Designing a nanobody against a DUF2789 domain-containing protein

Target, a DUF2789 domain-containing protein from Oceanospirillaceae: MLYYDTEMQQLFKQLGLNDDPDSIDDFIEQNKIYTHELHIADAPCWSKSQSDFLRESIYYDSKWSDSIDELDIILRN

Starting nanobody, numbered sequentially along its chain: DVQLVESGGGLVQPGGSLRLSCAASESAFKDKAMAWYRQGPGEQRELVAVIASSRLMLYADSVKGRFTISRDNAKNMVYLLMSNLRPEDTAVYYCNRAHRPPWGQGTQVTVSS

This is the structural model for those sequences.
Amino acid sequence: MLYYDTEMQQLFKQLGLNDDPDSIDDFIEQNKIYTHELHIADAPCWSKSQSDFLRESIYYDSKWSDSIDELDIILRN
Amino acid sequence: DVQLVESGGGLVQPGGSLRLSCAASESAFKDKAMAWYRQGPGEQRELVAVIASSRLMLYADSVKGRFTISRDNAKNMVYLLMSNLRPEDTAVYYCNRAHRPPWGQGTQVTVSS
């Protein structure tokens, strides 16, 4: 089980997801990305609005981009 | 503005080692996940390794156990230590922020007898 900092928990809240550590662990285990070429925003686990948020945040280097990059790594390990 | 300069490439024999360096501007580096990608002739660019600002790391399956990504946050440097090199590692290697264009010129790594 990974310990999640406040910034990761805030990202999950922004995505409309439960942000407690056990819920984050469950999300990660259920939604691993095994296709290395797949953009995180194109993963099947996202709604359209979640996908758009992720894509825009990365493209514009928003305050969320660092947390999204970390989630991307976690989902692929 | 964003600047990234790769170096350290060269010709090496199979089984050899190389260390690639990436000098980044502060705007490219600070608090960003940094990554190495590579592209062989006529192929798509592929991810080799990523290191988050937290130092959490991800490697492509093809390089796990042979390559090590690292960063020096004081110097805005990213490194790729490549060990036990194989001919299939031959490519232009690029350093960049994870999942973001634009791309620099890269550094050529050639593994050949």

All structures and outcomes described here are computed predictions, and none has been measured in an experiment.

Round 1. Problem: With the starting design as the reference, what does Leu58Asn do in the binder's CDR2 loop? Solution: Predicted binding is weaker. Leucine lies against the target's Ile73, Arg76 and Asn77, whereas the asparagine variant cannot be placed reliably. A polar amide is probably a poor substitute for a hydrocarbon side chain beside Ile73. The reference stays.

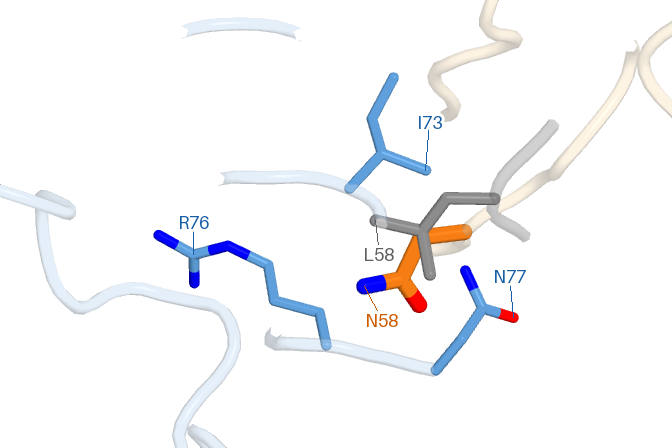
Leu58Asn, with the old side chain in gray, the new one in orange and the target's Ile73, Arg76 and Asn77 in blue. The close-ups each come from a single predicted structure, whose polar contacts are dashed; the text goes by what most predictions agree on, which may be fewer bonds.

Round 2. Problem: How does the binder fare with Ala98Arg in CDR3? Solution: This swap is expected to help, and it enters the reference. Alanine only grazes the target's Asp69, while the longer, positively charged arginine forms a salt bridge with Asp72. It also comes near the target's Arg76, but the new attraction apparently outweighs that repulsion.

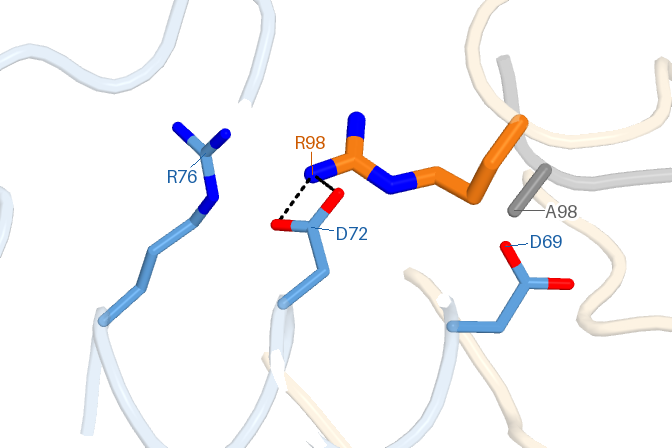
Ala98Arg with the target's Asp69, Asp72 and Arg76.

Round 3. Problem: What follows from Ser54Tyr in CDR2? Solution: Predicted binding is much weaker, so serine stays. Its hydroxyl makes a hydrogen bond to the target's Glu70, and with tyrosine no dependable binding arrangement emerges. Tyrosine has a hydroxyl too, but carries it beyond a bulky ring, which may not fit where a short side chain already reaches.

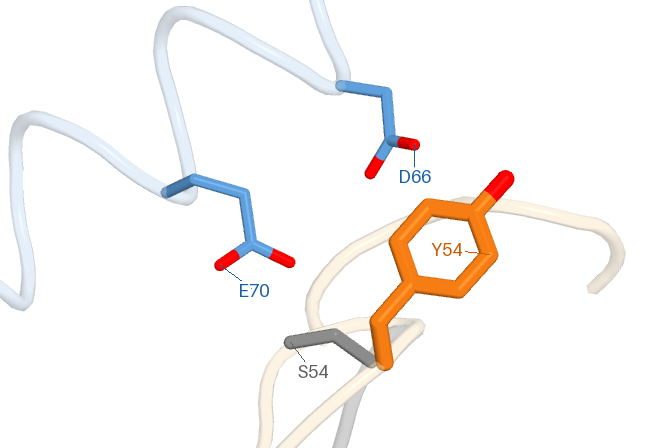
Ser54Tyr, laid onto the reference pose, with the target's Asp66 and Glu70.

Round 4. Problem: What is the effect of Ala33Val in CDR1? Solution: The swap is expected to hurt and is dropped. Alanine nestles against the target's Asp69, close enough for a backbone hydrogen bond. The valine variant's position on the target is uncertain. Its branched side chain may prevent that close approach.

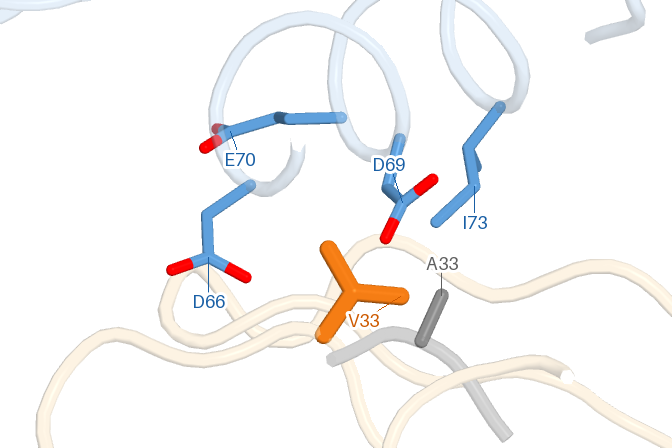
Ala33Val with the target's Asp66, Asp69, Glu70 and Ile73.

Round 5. Problem: Back in CDR2, how does Leu58Phe compare with the reference? Solution: It gives weaker predicted binding, and leucine remains. In this reference, leucine rests against the target's Arg76, while the phenylalanine variant has no reliable placement. Since both side chains are nonpolar and asparagine also falls short, size and shape seem to matter here along with polarity.

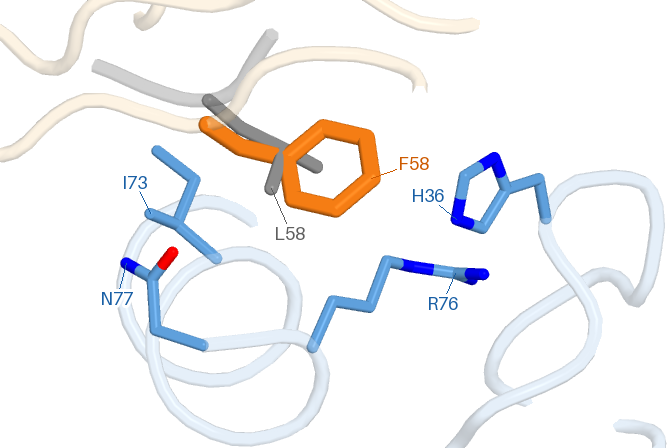
Leu58Phe with the target's His36, Ile73, Arg76 and Asn77.

Round 6. Problem: What happens when Arg98Glu reverses a charge in CDR3? Solution: Predicted binding becomes far weaker, and the reference keeps arginine. Glutamate cannot make arginine's salt bridge with the target's Asp72, and the modelled complex becomes uncertain. Although it might attract the target's Arg76, repulsion from Asp72 and neighbouring acidic residues plausibly counts for more.

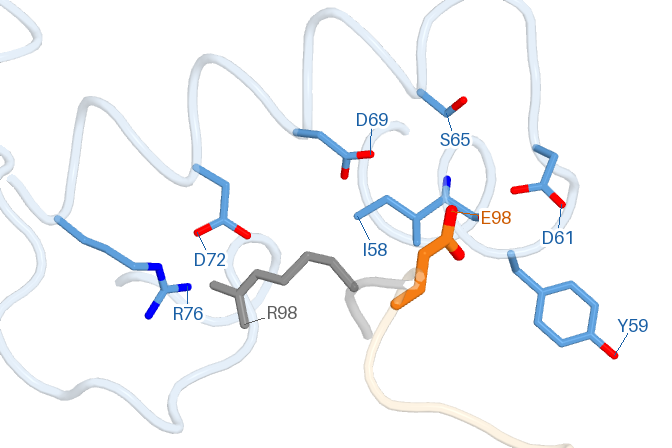
Arg98Glu, laid onto the reference pose, with target residues including Asp69, Asp72 and Arg76.

Round 7. Problem: How does Leu56Ala in CDR2 affect the design? Solution: It is expected to hurt badly and is not kept. Leucine touches the target's Leu2, Ile73 and Ile74, and the alanine variant finds no convincing fit. Burying nonpolar surface away from water generally favors binding, and a lone methyl group probably covers too little of this patch.

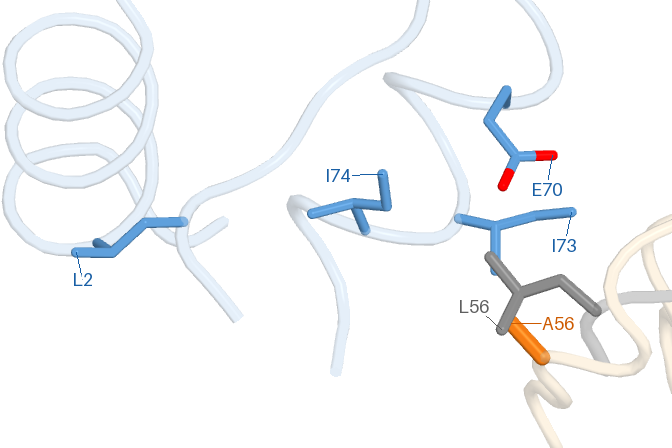
Leu56Ala with the target's Leu2, Glu70, Ile73 and Ile74.

Round 8. Problem: What does Leu58Arg bring to CDR2? Solution: Much weaker binding is predicted, so the reference is unchanged. Leucine's neighbour on the target is Arg76, and an arginine in its place would probably repel that residue, although the variant's placement is too uncertain to show this. Leucine's compact, uncharged shape seems to suit the site better than asparagine, phenylalanine or arginine.

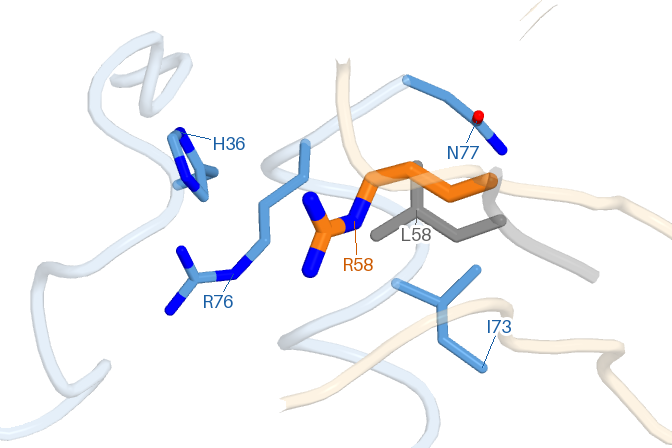
Leu58Arg with the target's His36, Ile73, Arg76 and Asn77.

Round 9. Problem: In CDR3, what comes of His99Tyr? Solution: Predicted binding is stronger, and this variant becomes the reference. Histidine touches the target's His39 and hydrogen-bonds to Asp72. Tyrosine keeps those links, fits against Ile40, Ile58 and Asp72, and adds hydrogen bonds to Arg76 and the backbone of Ile40. A larger ring with a polar tip appears well matched to this partly nonpolar, partly polar site. The gain comes even though the binder's Arg100 loses its salt bridge with the target's Asp69.

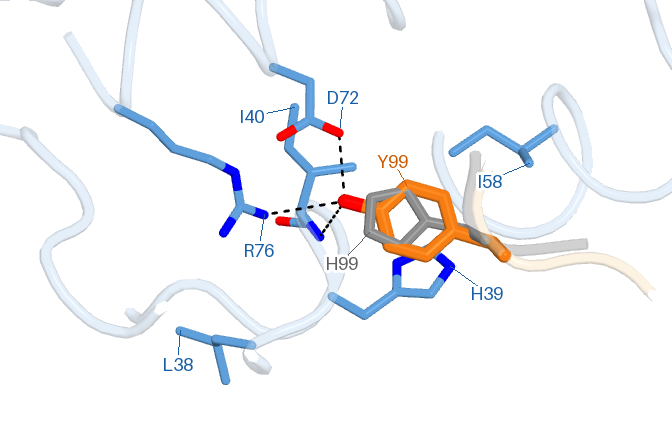
His99Tyr with target residues including His39, Ile40, Ile58, Asp72 and Arg76.

Round 10. Problem: How does Tyr99Val perform at the same CDR3 position? Solution: This swap is expected to hurt greatly, so tyrosine stays. Valine offers neither the ring that lies against the target's His39, Ile40 and Ile58 nor a side-chain group able to hydrogen-bond. No trustworthy complex emerges, and the missing bulk, the missing hydroxyl or both could be responsible.

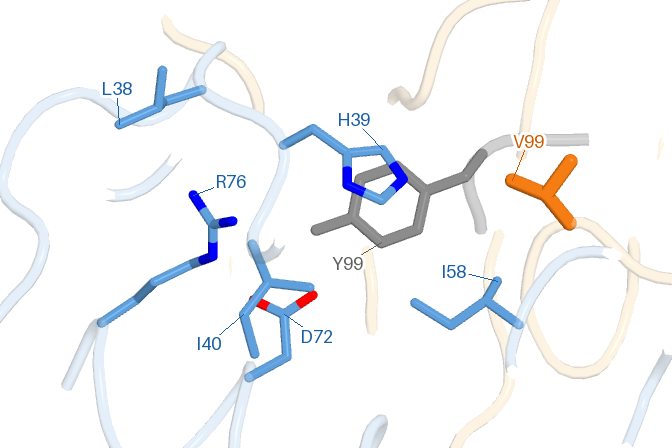
Tyr99Val with target residues including His39, Ile40, Ile58 and Asp72.

Round 11. Problem: And what about Tyr99Phe, which keeps the ring and removes only the hydroxyl? Solution: Predicted binding is again far weaker, and tyrosine is retained. Phenylalanine cannot supply side-chain hydrogen bonds to the target's Asp72, Arg76 or Ile40 backbone, and where this variant sits is unclear. Because the two residues differ so little, the comparison points to the hydroxyl as a major contributor.

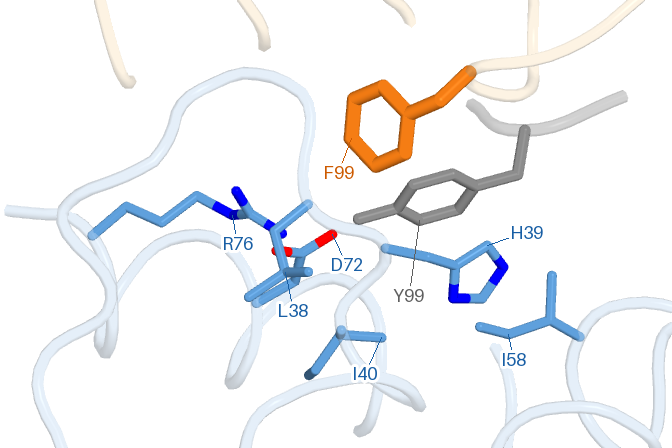
Tyr99Phe, laid onto the reference pose, with target residues including Ile40, Asp72 and Arg76.

Round 12. Problem: What does the design make of Arg98Asn in CDR3? Solution: A large drop in binding strength is predicted, leaving the reference as it is. Short, neutral asparagine cannot replace arginine's salt bridge with the target's Asp72, and the variant lacks a dependable fit. With alanine and glutamate also behind arginine, the position seems to favor positive charge on a long side chain.

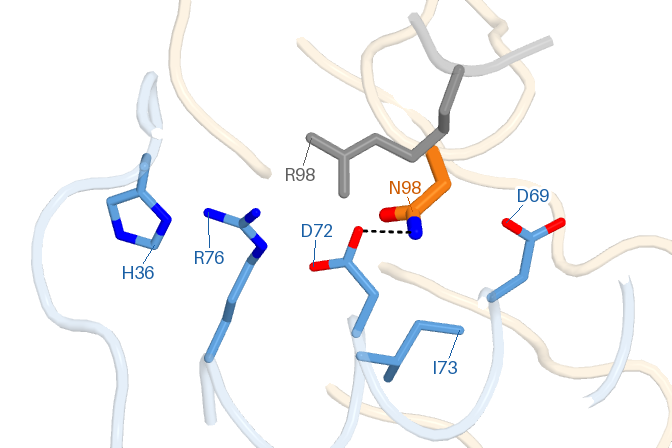
Arg98Asn with target residues including Asp69, Asp72 and Arg76.

Round 13. Problem: Lys32Arg trades one positive residue for another in CDR1, so how do they compare? Solution: Predicted binding is far stronger, and the swap is carried forward. Lysine in the reference simply rests against the target's Asp61. Arginine forms salt bridges with both Asp61 and Asp69 and lies against Ser65, probably because its broad guanidinium group can engage partners in several directions. Elsewhere, the binder's Asp31 settles against the target's Asp66, and the binder's Arg100 gains contact with the target's Tyr59, including a hydrogen bond to its backbone.

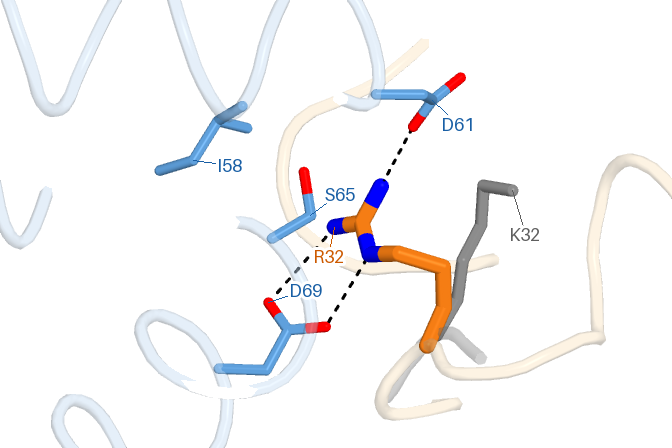
Lys32Arg with the target's Ile58, Asp61, Ser65 and Asp69.

Round 14. Problem: What is the result of Leu56Val in CDR2? Solution: The swap is expected to hurt severely and is set aside. Leucine now spans the target's Glu70, Ile73 and Ile74, but valine reaches only Ile73. The binder's Arg100 also stops resting against the target's Ile58. Together with the alanine result, this suggests that position 56 needs leucine's reach as well as its nonpolar character.

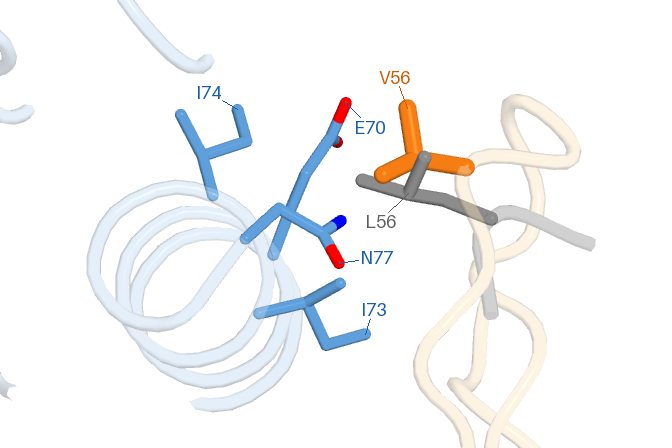
Leu56Val with the target's Glu70, Ile73, Ile74 and Asn77.

Round 15. Problem: Where does Arg100Leu in CDR3 leave the design? Solution: It is expected to help, making this variant the reference. Arginine lies against the target's Ile58 and Tyr59, hydrogen-bonds to their backbone and forms a salt bridge with Asp61. Leucine keeps only the nonpolar contacts, and the binder's Arg97 loses its own salt bridge with Asp61. The contacts alone do not explain the gain. Perhaps leucine suits the hydrophobic surface better, while the binder's Arg32 already supplies a partner for Asp61.

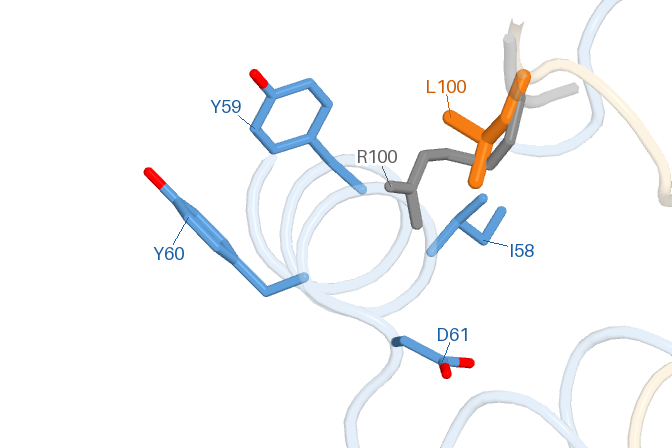
Arg100Leu with the target's Ile58, Tyr59, Tyr60 and Asp61.

Round 16. Problem: What effect does Ser27His have in CDR1? Solution: Predicted binding is about the same, and the reference keeps serine. Both side chains merely brush the target's Asp61, which suggests that this position lies at the fringe of the interface.

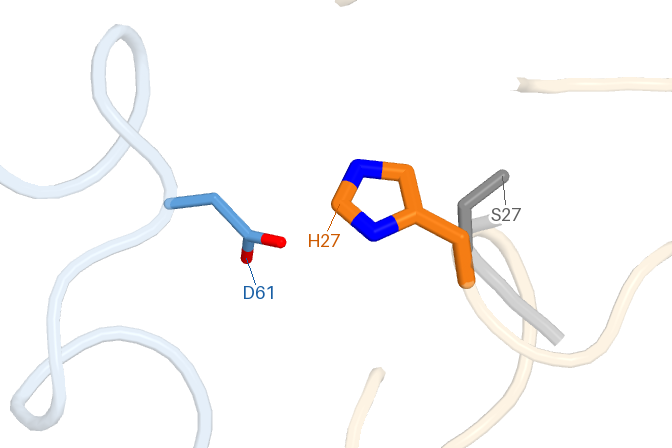
Ser27His with the target's Asp61.

Round 17. Problem: How does Tyr99Arg play out in CDR3? Solution: Predicted binding is much weaker, so tyrosine remains. Arginine makes no lasting contact with the target, giving up tyrosine's network around His39, Ile40, Ile58, Asp72 and Arg76. The binder's Arg32 also loses the target's Ser65 and Asp69. The binder's Arg97 regains its salt bridge with the target's Asp61, and the binder's Asp31 moves clear of the like-charged Asp66, but these changes do not compensate. The site appears to need a ring with a polar group more than a flexible positive chain.

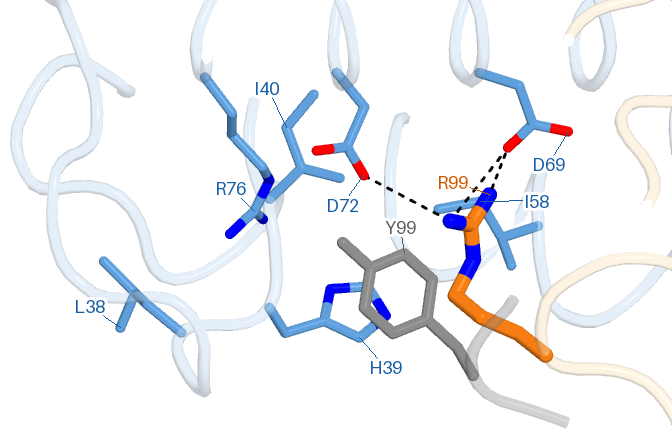
Tyr99Arg with target residues including His39, Ile40, Ile58, Asp72 and Arg76.

The best design overall is the reference from round 15, which carries Lys32Arg, Ala98Arg, His99Tyr and Arg100Leu. Its predicted binding is far stronger than that of the starting nanobody, and its interface is modelled with confidence.

Final nanobody: DVQLVESGGGLVQPGGSLRLSCAASESAFKDRAMAWYRQGPGEQRELVAVIASSRLMLYADSVKGRFTISRDNAKNMVYLLMSNLRPEDTAVYYCNRRYLPPWGQGTQVTVSS

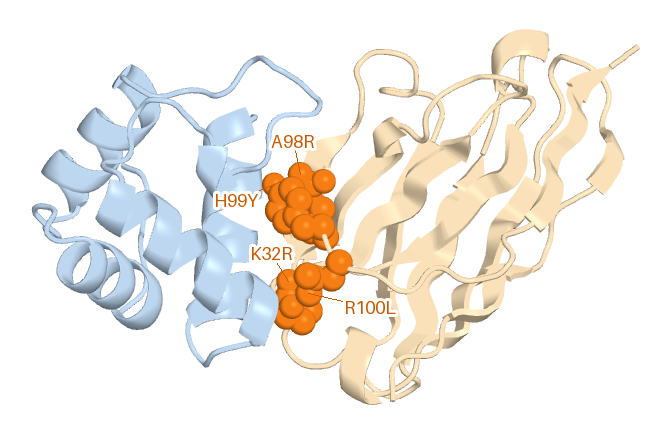
The whole final complex, with the target in pale blue, the binder in pale orange and the side chains that differ from the start as orange spheres.

What does this target want from a binder? The predictions favor arginine at binder position 32, pairing with the target's Asp61 and Asp69, and at 98, pairing with Asp72. At 99 they favor tyrosine, whose ring fits against the target's His39, Ile40 and Ile58 and whose hydroxyl appears central to the hydrogen bonding there.

Leucine is the preferred residue at binder position 56, over the target's Ile73 and Ile74, at 58, beside Ile73 and Arg76, and at 100, against the target's Ile58 and Tyr59. Small residues are favored where the chains come close: the binder's Ala33 against the target's Asp69, and its Ser54 hydrogen-bonded to Glu70.

The predictions argue against added bulk at binder positions 33 and 54, a shorter side chain at 56, and polar, aromatic or positive replacements at 58. They also disfavor giving up the positive charge at 98 or the hydroxyl at 99. Although this target surface is acidic, arginine is not the best choice at 58, 99 or 100, so the modelled interface rewards positive charge only where it suits the immediate neighbours.